Engineer: The target is a bacterial ASCH domain-containing protein.

Target sequence: MVAYNFKPQFAGPVERGEKTQTIRRTGKRRHARPGDTLQLYTGMRTKSCRLLALVKCSNTWAIEIRPDGRVYLDGELLNDVDQVQQLVQDDGFGDIPEFLWFFCPASEHFKGVLIKWEALDDA

Starting minibinder: QKISDLEFDLLLLLRFFENIGNKSLAREVKKILKILKKGEDKESLEEIEEEIKEVERKTKSDSKYYKIVFKRVFEEVKKRKKKQ

Computed backbone of the complex, before any changes:
């Protein structure tokens, strides 16, 4: 199982099944792989810690986000702006500048993993 | 299949203006995209450059992301004008 924490602003969308993905920076910790069970929390390491959902990782991609609005998945440019907009909305942002402000705050390239999940079956 | 960098950046600007509800600037970007679809001859590229300058002037945004995209648009237009 792999656990991910979500800021309060994303907790509702995650719990309601509206947000089914997260983008995480590449780091020392191993990220989820397809087939992994994910524990999705808010308020981790606090007294208000709450499990939002228990889900199954369906897909992962290496992701690069550039401050000029270009997004690469597994090294391939998303060359359809509507696909970029859809990815931004799926990640819980209202528009592309908001998304870029979050991931590229110093005009740096962001490198990480896009992790997508699906609901567990009735099991 | 792959759209040009110039078309991509113009579509990105269009989406920016639509997201903030600036219908006037969105319409100006749509006009530029129509000119680009007709061709990339010298007259068309000069018209596009003139229109982009006006859109940039009217934007008056503190957002560095608008500035980054405008810079790329101007660079791409200049590159294409040299090929004429």
């Amino acid at each position: 199982m792999v656990a991910y924490n979500f800021k309060p602003q994303f907790a509702g969308p995650v719990e309601r099944g509206e947000k089914t993905q997260t983008i995480r920076r590449t780091g020392k910790r191993r990220h989820a792989r397809p087939g992994d069970t994910l524990q999705l929390y808010t308020g981790m390491r606090t007294k208000s810690c709450r499990l939002l959902a228990l889900v199954k990782c369906s897909n992962t991609w290496a992701i690069e986000i550039r401050p000029d609005g270009r997004v690469y998945l597994d090294g391939e440019l998303l060359n359809d702006v509507d696909q970029v907009q859809q990815l931004v909305q799926d990640d819980g942002f209202g528009d592309i500048p908001e998304f870029l402000w979050f991931f590229c705050p110093a005009s740096e390239h962001f490198k990480g993993v896009l992790i997508k999940w699906e609901a567990l079956d009735d099991a | 299949q792959k759209i040009s960098d110039l078309e991509f950046d113009l579509l990105l600007l269009l989406r920016f203006f639509e997201n903030i509800g600036n219908k006037s600037l969105a319409r100006e970007v749509k006009k530029i995209l129509k000119i680009l679809k007709k061709g990339e001859d010298k007259e068309s590229l000069e018209e596009i450059e003139e229109e982009i300058k006006e859109v940039e002037r009217k934007t008056k945004s503190d957002s560095k992301y608008y500035k980054i995209v405008f810079k790329r648009v101007f660079e791409e237009v200049k590159k294409r004008k040299k090929k004429q």

Analyst: All structures here are model-generated, and their effects on binding are computed rather than measured.

Engineer: The first trial is F8P/K64N, in the binder's first and fourth helices. What happens?

Analyst: The pair is predicted to weaken binding, so the starting design remains the incumbent. Neither version settles into a reliable pose, leaving no contacts to explain the result, though proline generally disrupts helices.

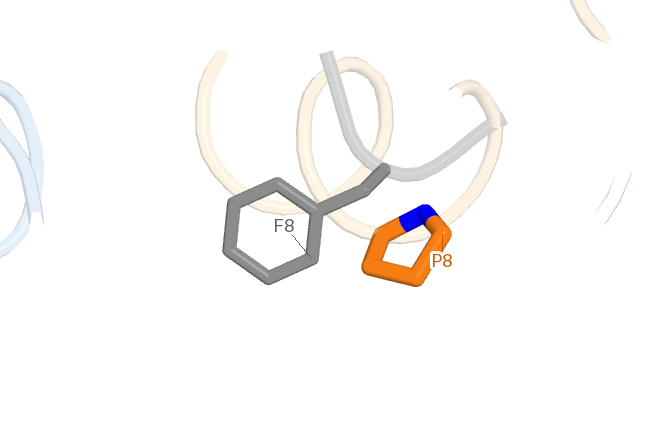
F8P with no target residue near enough to draw, in the close-up scheme of gray for old side chains, orange for new and blue for the target. These views use one predicted model apiece and draw its polar contacts as dashes; the text counts only contacts that most of the models share.

Engineer: What about S63Q/Y65H, in the fourth helix and the loop before it?

Analyst: This is predicted to strengthen binding and becomes the incumbent. A credible pose emerges: binder Gln63 hydrogen-bonds to the backbone of target Pro97, while binder His65 bonds to the target's Pro67 backbone and rests against Pro67, Leu100 and Trp101. Glutamine's longer reach and histidine's compact polar ring may both help.

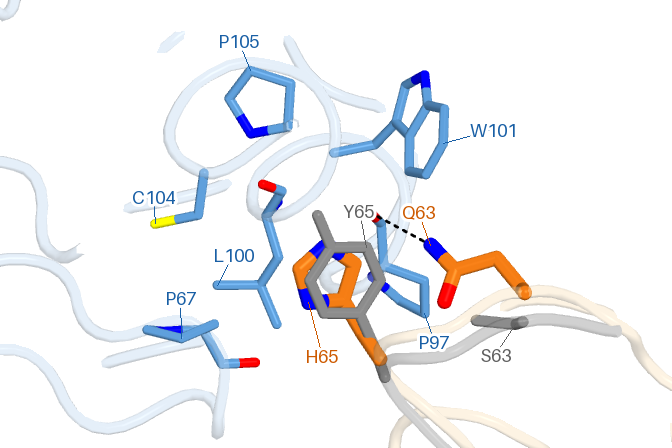
S63Q/Y65H with target Pro67, Pro97, Leu100 and Trp101.

Engineer: How does D9L/K64P fare?

Analyst: Binding is predicted to weaken, and the incumbent stays. Binder Asp9, in the first helix, had a salt bridge with target Arg70, and binder Lys64 touched target Trp101 and Pro105, hydrogen-bonding to the latter's backbone. The variant has no dependable pose. Leucine cannot pair with arginine's charge, which may be the cost.

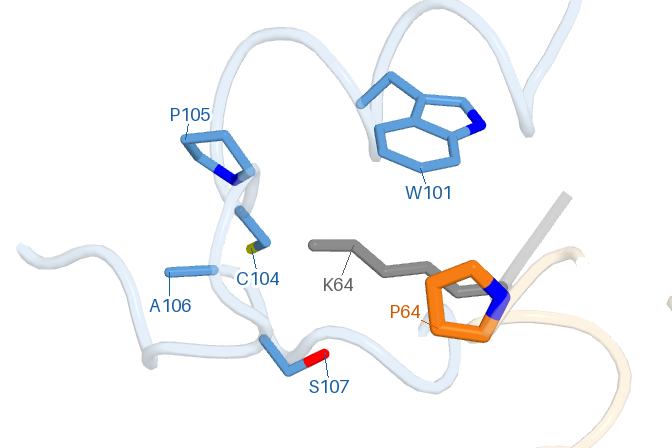
K64P near target Trp101 and Pro105.

Engineer: And L12Y/R72D, in the first and fourth helices?

Analyst: They are predicted to weaken binding sharply and are dropped. Binder Leu12 lay against target Gly69 and Ile96, while binder Arg72 formed a salt bridge with target Asp68, close to the like-charged Arg70. The new pose is uncertain. Tyrosine may be too bulky, or aspartate may repel the target's Asp68.

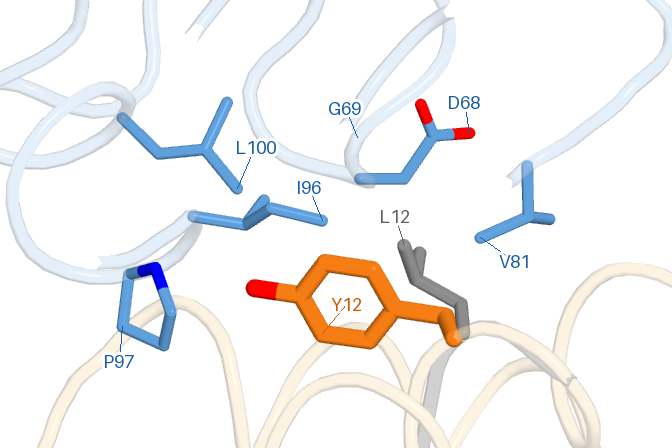
L12Y on the earlier pose, with target Gly69 and Ile96.

Engineer: What does F8E/I68V do?

Analyst: It is predicted to weaken binding greatly, so the incumbent holds. Binder Phe8 covered target Arg70, Asn79 and Val81, and binder Ile68, in the fourth helix, met target Pro67 and Asp68. No trustworthy pose remains. Both substitutions remove nonpolar surface, and either could be responsible.

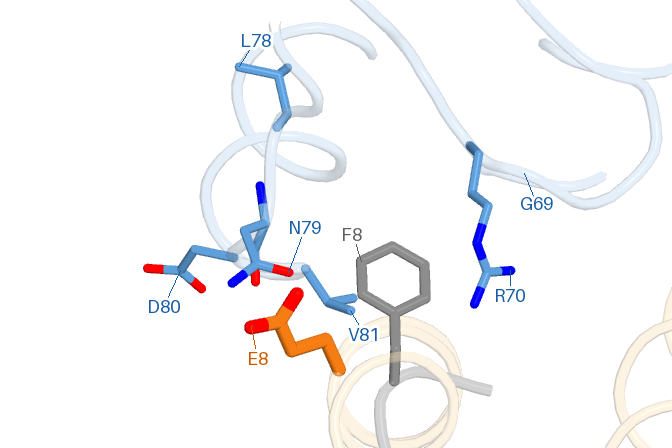
F8E on the earlier pose, with target Arg70, Asn79 and Val81.

Engineer: How about N19Q/K64P?

Analyst: The pair is predicted to strengthen binding and is carried forward. In the first helix, binder Gln19 keeps asparagine's hydrogen bond to target Gln85 and its contact with Asp95, and also reaches the Ile96 backbone. Binder Pro64 retains target Trp101 but loses Pro105, and binder Gln63 loses its bond to target Pro97. Proline seems tolerable near the start of this helix, which points to D9L as the earlier problem.

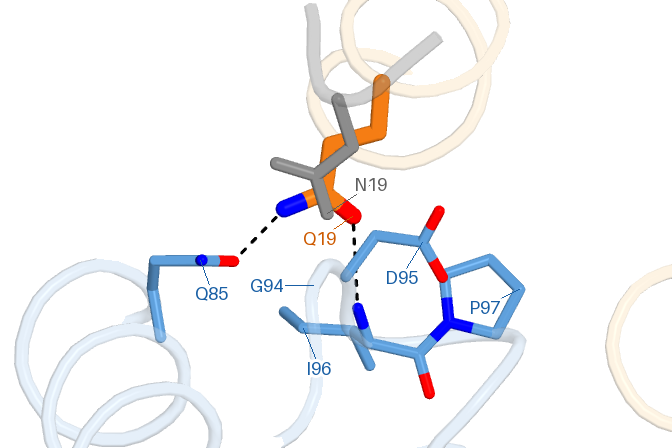
N19Q with target Gln85, Asp95 and Ile96.

Engineer: And F16M alone, in the first helix?

Analyst: Predicted binding strengthens, giving a new incumbent. Binder Met16 touches target Ile96 and Pro97 just as phenylalanine did, and binder Gln63 gains contact with target Trp101. A flexible chain may fit this nonpolar patch more comfortably than a rigid ring.

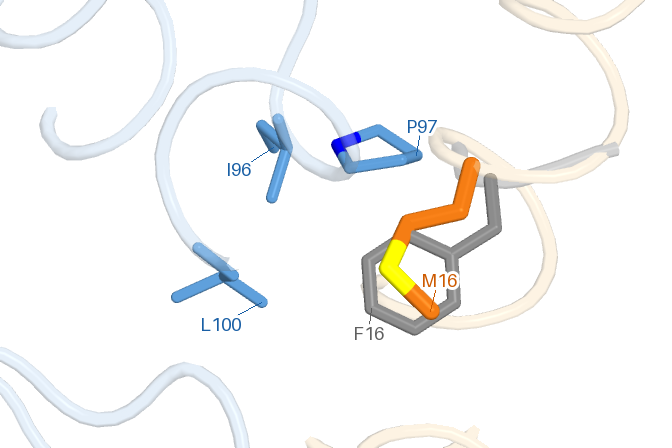
F16M with target Ile96, Pro97 and Leu100.

Engineer: What comes of L12V?

Analyst: It is predicted to weaken binding severely and is discarded. Binder Leu12 rested on target Gly69 and Ile96, but with valine the pose becomes unreliable. Valine is shorter and less suited to helices. Together with the tyrosine trial, this suggests a site particular about size and shape.

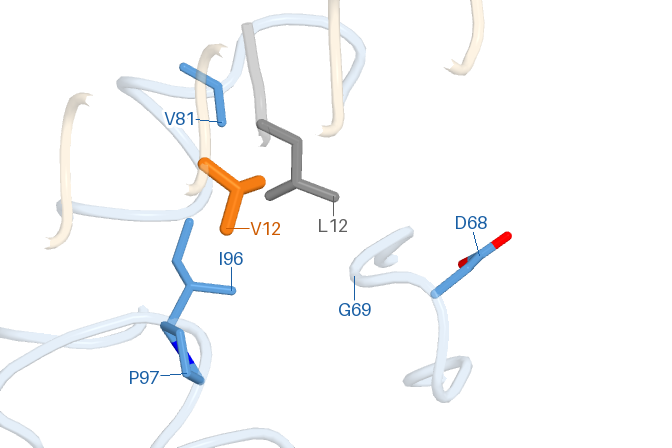
L12V near target Gly69 and Ile96.

Engineer: What if Q19N/H65Y restores those starting residues?

Analyst: That is predicted to weaken binding, so both stay as they were. Binder Asn19 makes the same contacts as glutamine here, while binder Tyr65 keeps target Leu100 but trades Pro67 for Pro97. Binder Arg15 gains target Gln85 and Ile96, and binder Ile3 loses its backbone hydrogen bond to target Asn79. The binder may be shifting, but neither substitution is isolated.

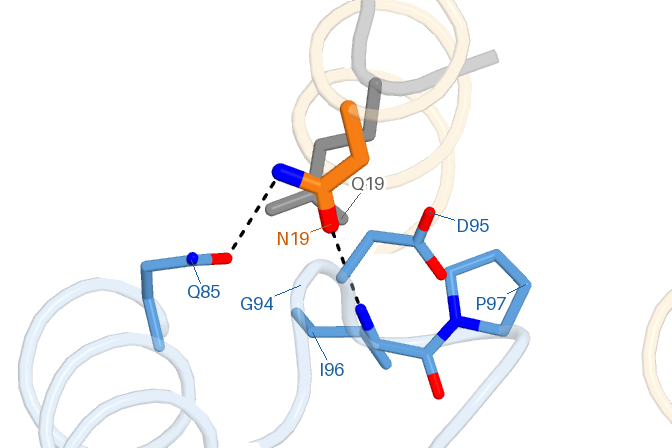
Q19N with target Gln85, Asp95 and Ile96.

Engineer: What about Y66F, in the fourth helix?

Analyst: Removing the hydroxyl is predicted to strengthen binding, and the substitution is kept. Binder Tyr66 only grazed target Pro97, and phenylalanine has no consistent target contact, so the interface doesn't explain the gain.

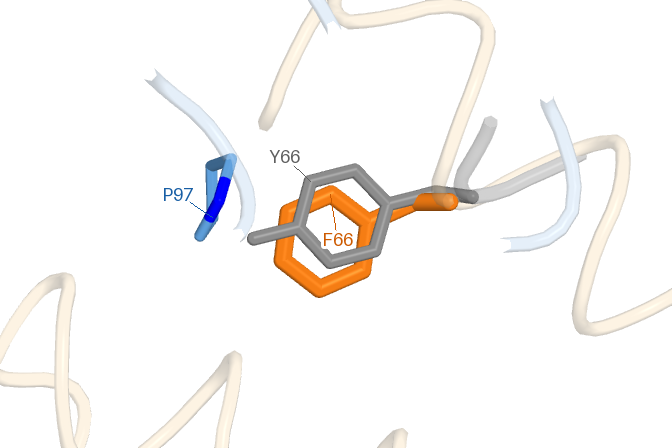
Y66F with target Pro97.

Engineer: How does L11A/R72S do?

Analyst: This pair is predicted to strengthen binding and takes over as the incumbent. In the first helix, binder Ala11 sits against target Val81, which leucine only brushed. Binder Arg72 was by now pressed against target Arg70 with no salt bridge, so serine, which hardly touches it, plausibly relieves repulsion. Binder Gln63 regains target Pro97 and binder His65 adds target Cys104, though binder Phe8 loses target Asp80. The credit can't be divided.

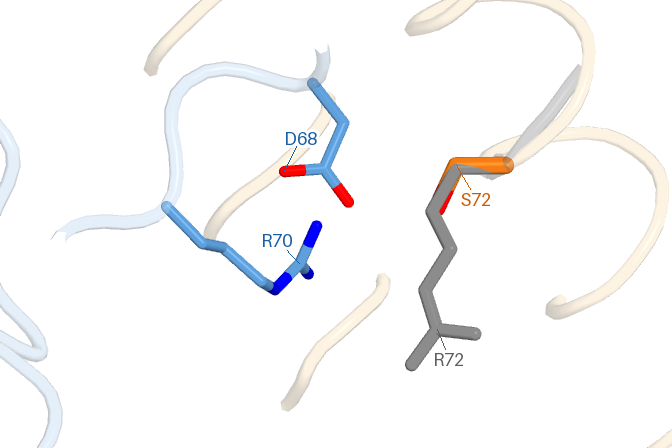
R72S with target Asp68 and Arg70.

Engineer: And M16S?

Analyst: Serine is predicted to weaken binding, so methionine stays. Binder Ser16 keeps target Pro97 but no longer reaches Ile96. Binder Ile3 also lets go of target Asn79, and binder Gln63 of target Pro97. A small polar side chain probably leaves this patch underfilled.

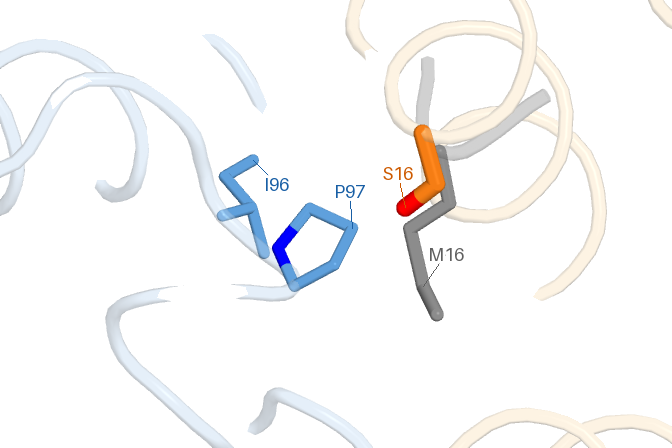
M16S with target Ile96 and Pro97.

Engineer: What does H65Y do by itself?

Analyst: It is predicted to weaken binding, and the incumbent stands. Binder Tyr65 keeps histidine's contacts with target Pro67, Leu100, Trp101 and Cys104, including the Cys104 backbone bond, and even adds a bond to the Leu100 backbone. But binder Gln63 loses its hold on target Pro97. The larger ring may gain locally at its neighbor's expense.

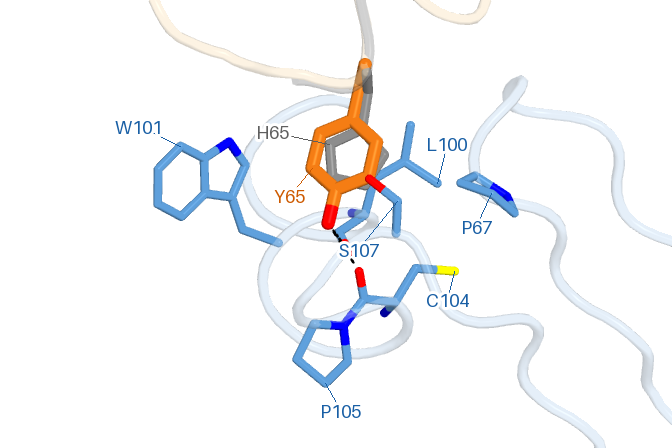
H65Y with target Pro67, Leu100, Trp101 and Cys104.

Engineer: What is the result for D9E/Q19H?

Analyst: Binding is predicted to weaken substantially, and both are rejected. Binder Glu9 keeps the salt bridge to target Arg70 but approaches the like-charged Asp68. Binder His19 bonds to target Asp95 and touches Glu98, giving up the bonds to Gln85 and the Ile96 backbone. Despite some gains elsewhere, binder Asp5 loses its backbone bond to target Arg70, and binder Met16 loses target Ile96. Repulsion and lost anchoring could both contribute.

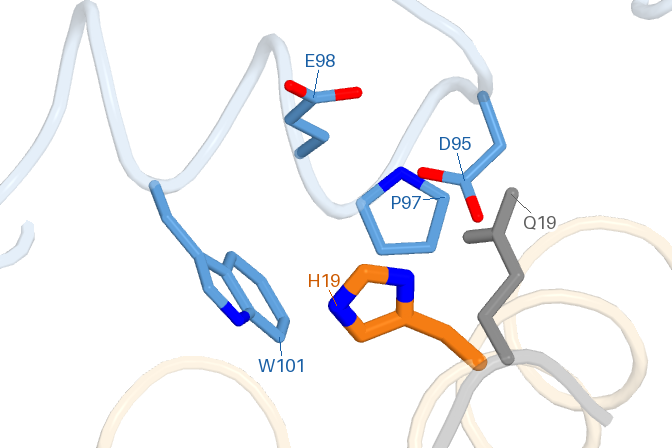
Q19H with target Asp95, Pro97 and Glu98.

Engineer: And R15Y/S72T?

Analyst: These are predicted to weaken binding and aren't kept. In the first helix, binder Tyr15 retains target Val81 and spreads onto Gln85 and Ile96, but replaces arginine's salt bridge to Asp82 with a hydrogen bond. Binder Thr72 only skims target Asp68 and Arg70, and binder Ile3 loses its bond to target Asn79. Extra packing may not repay the lost charge pair, though threonine could share the blame.

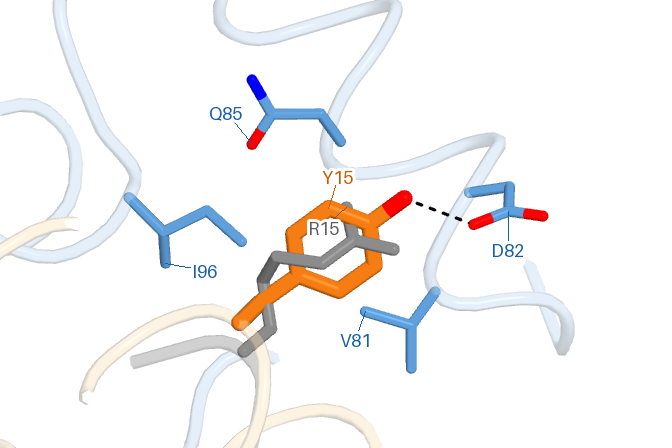
R15Y with target Val81, Asp82, Gln85 and Ile96.

Engineer: What about I3P/I68P, in the opening loop and fourth helix?

Analyst: Predicted binding is essentially unchanged, so the incumbent remains. Binder Pro3 touches target Asn79 in place of the backbone hydrogen bond, and binder Pro68 keeps target Pro67 and Asp68 but loses Ser107. Binder Ser72 gains a bond to target Arg70, while binder Gln63 loses target Pro97. Gains and losses may cancel.

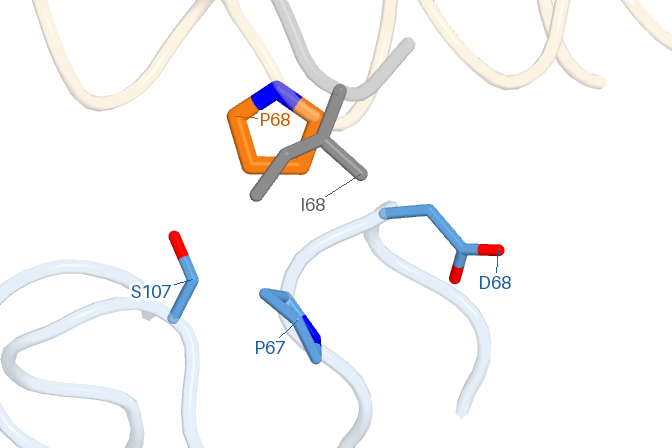
I68P with target Pro67, Asp68 and Ser107.

Engineer: How does A11S/P64L turn out?

Analyst: It is predicted to leave binding about the same and isn't adopted. Binder Ser11 has less contact with target Val81 than alanine did, while binder Leu64 keeps target Trp101 and adds Ala106. That added surface may offset binder Gln63 losing target Pro97 and binder His65 losing target Cys104.

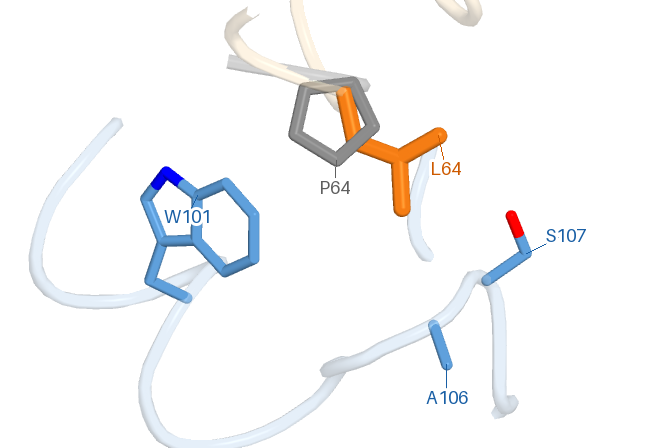
P64L with target Trp101, Ala106 and Ser107.

Engineer: Which design is best overall?

Analyst: The incumbent, carrying L11A/F16M/N19Q/S63Q/K64P/Y65H/Y66F/R72S. It has a confidently modelled interface and is predicted to bind far more strongly than the start.

Final sequence: QKISDLEFDLALLLRMFEQIGNKSLAREVKKILKILKKGEDKESLEEIEEEIKEVERKTKSDQPHFKIVFKSVFEEVKKRKKKQ

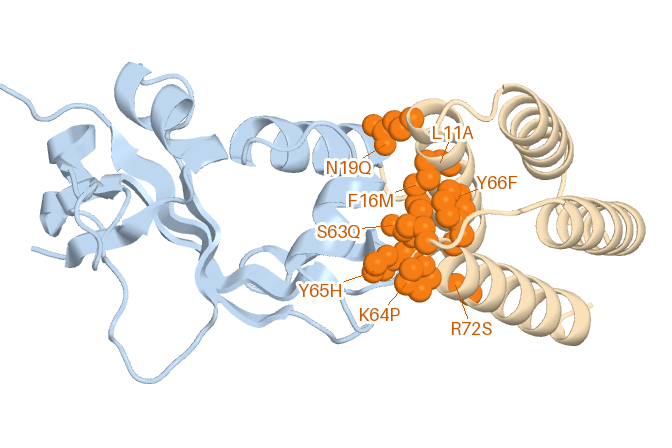
The final complex, with the target pale blue, the binder pale orange and side chains that differ from the start as orange spheres.

Engineer: What does this target want from a binder?

Analyst: The predictions favor a nonpolar face on the binder's first helix: Phe8 over target Arg70, Asn79 and Val81, Leu12 against Gly69 and Ile96, and Met16 against Ile96 and Pro97. Around it, they favor binder Asp5 and Asp9 pairing with target Arg70, binder Arg15 with target Asp82, and binder Gln19 bonding to target Gln85 and the Ile96 backbone. Further along, binder Gln63 holds target Pro97, and binder His65 suits the target's Pro67, Leu100, Trp101 and Cys104 patch better than tyrosine. Phenylalanine is preferred at binder position 66, and small residues at 11 and 72, although those two changed together.

The clearest things to avoid are shrinking binder Leu12, putting a small polar residue at 16 and restoring tyrosine at 65. Paired substitutions also caution against removing the ring at binder position 8, disturbing its salt bridges, or placing like charges beside target Asp68 and Arg70.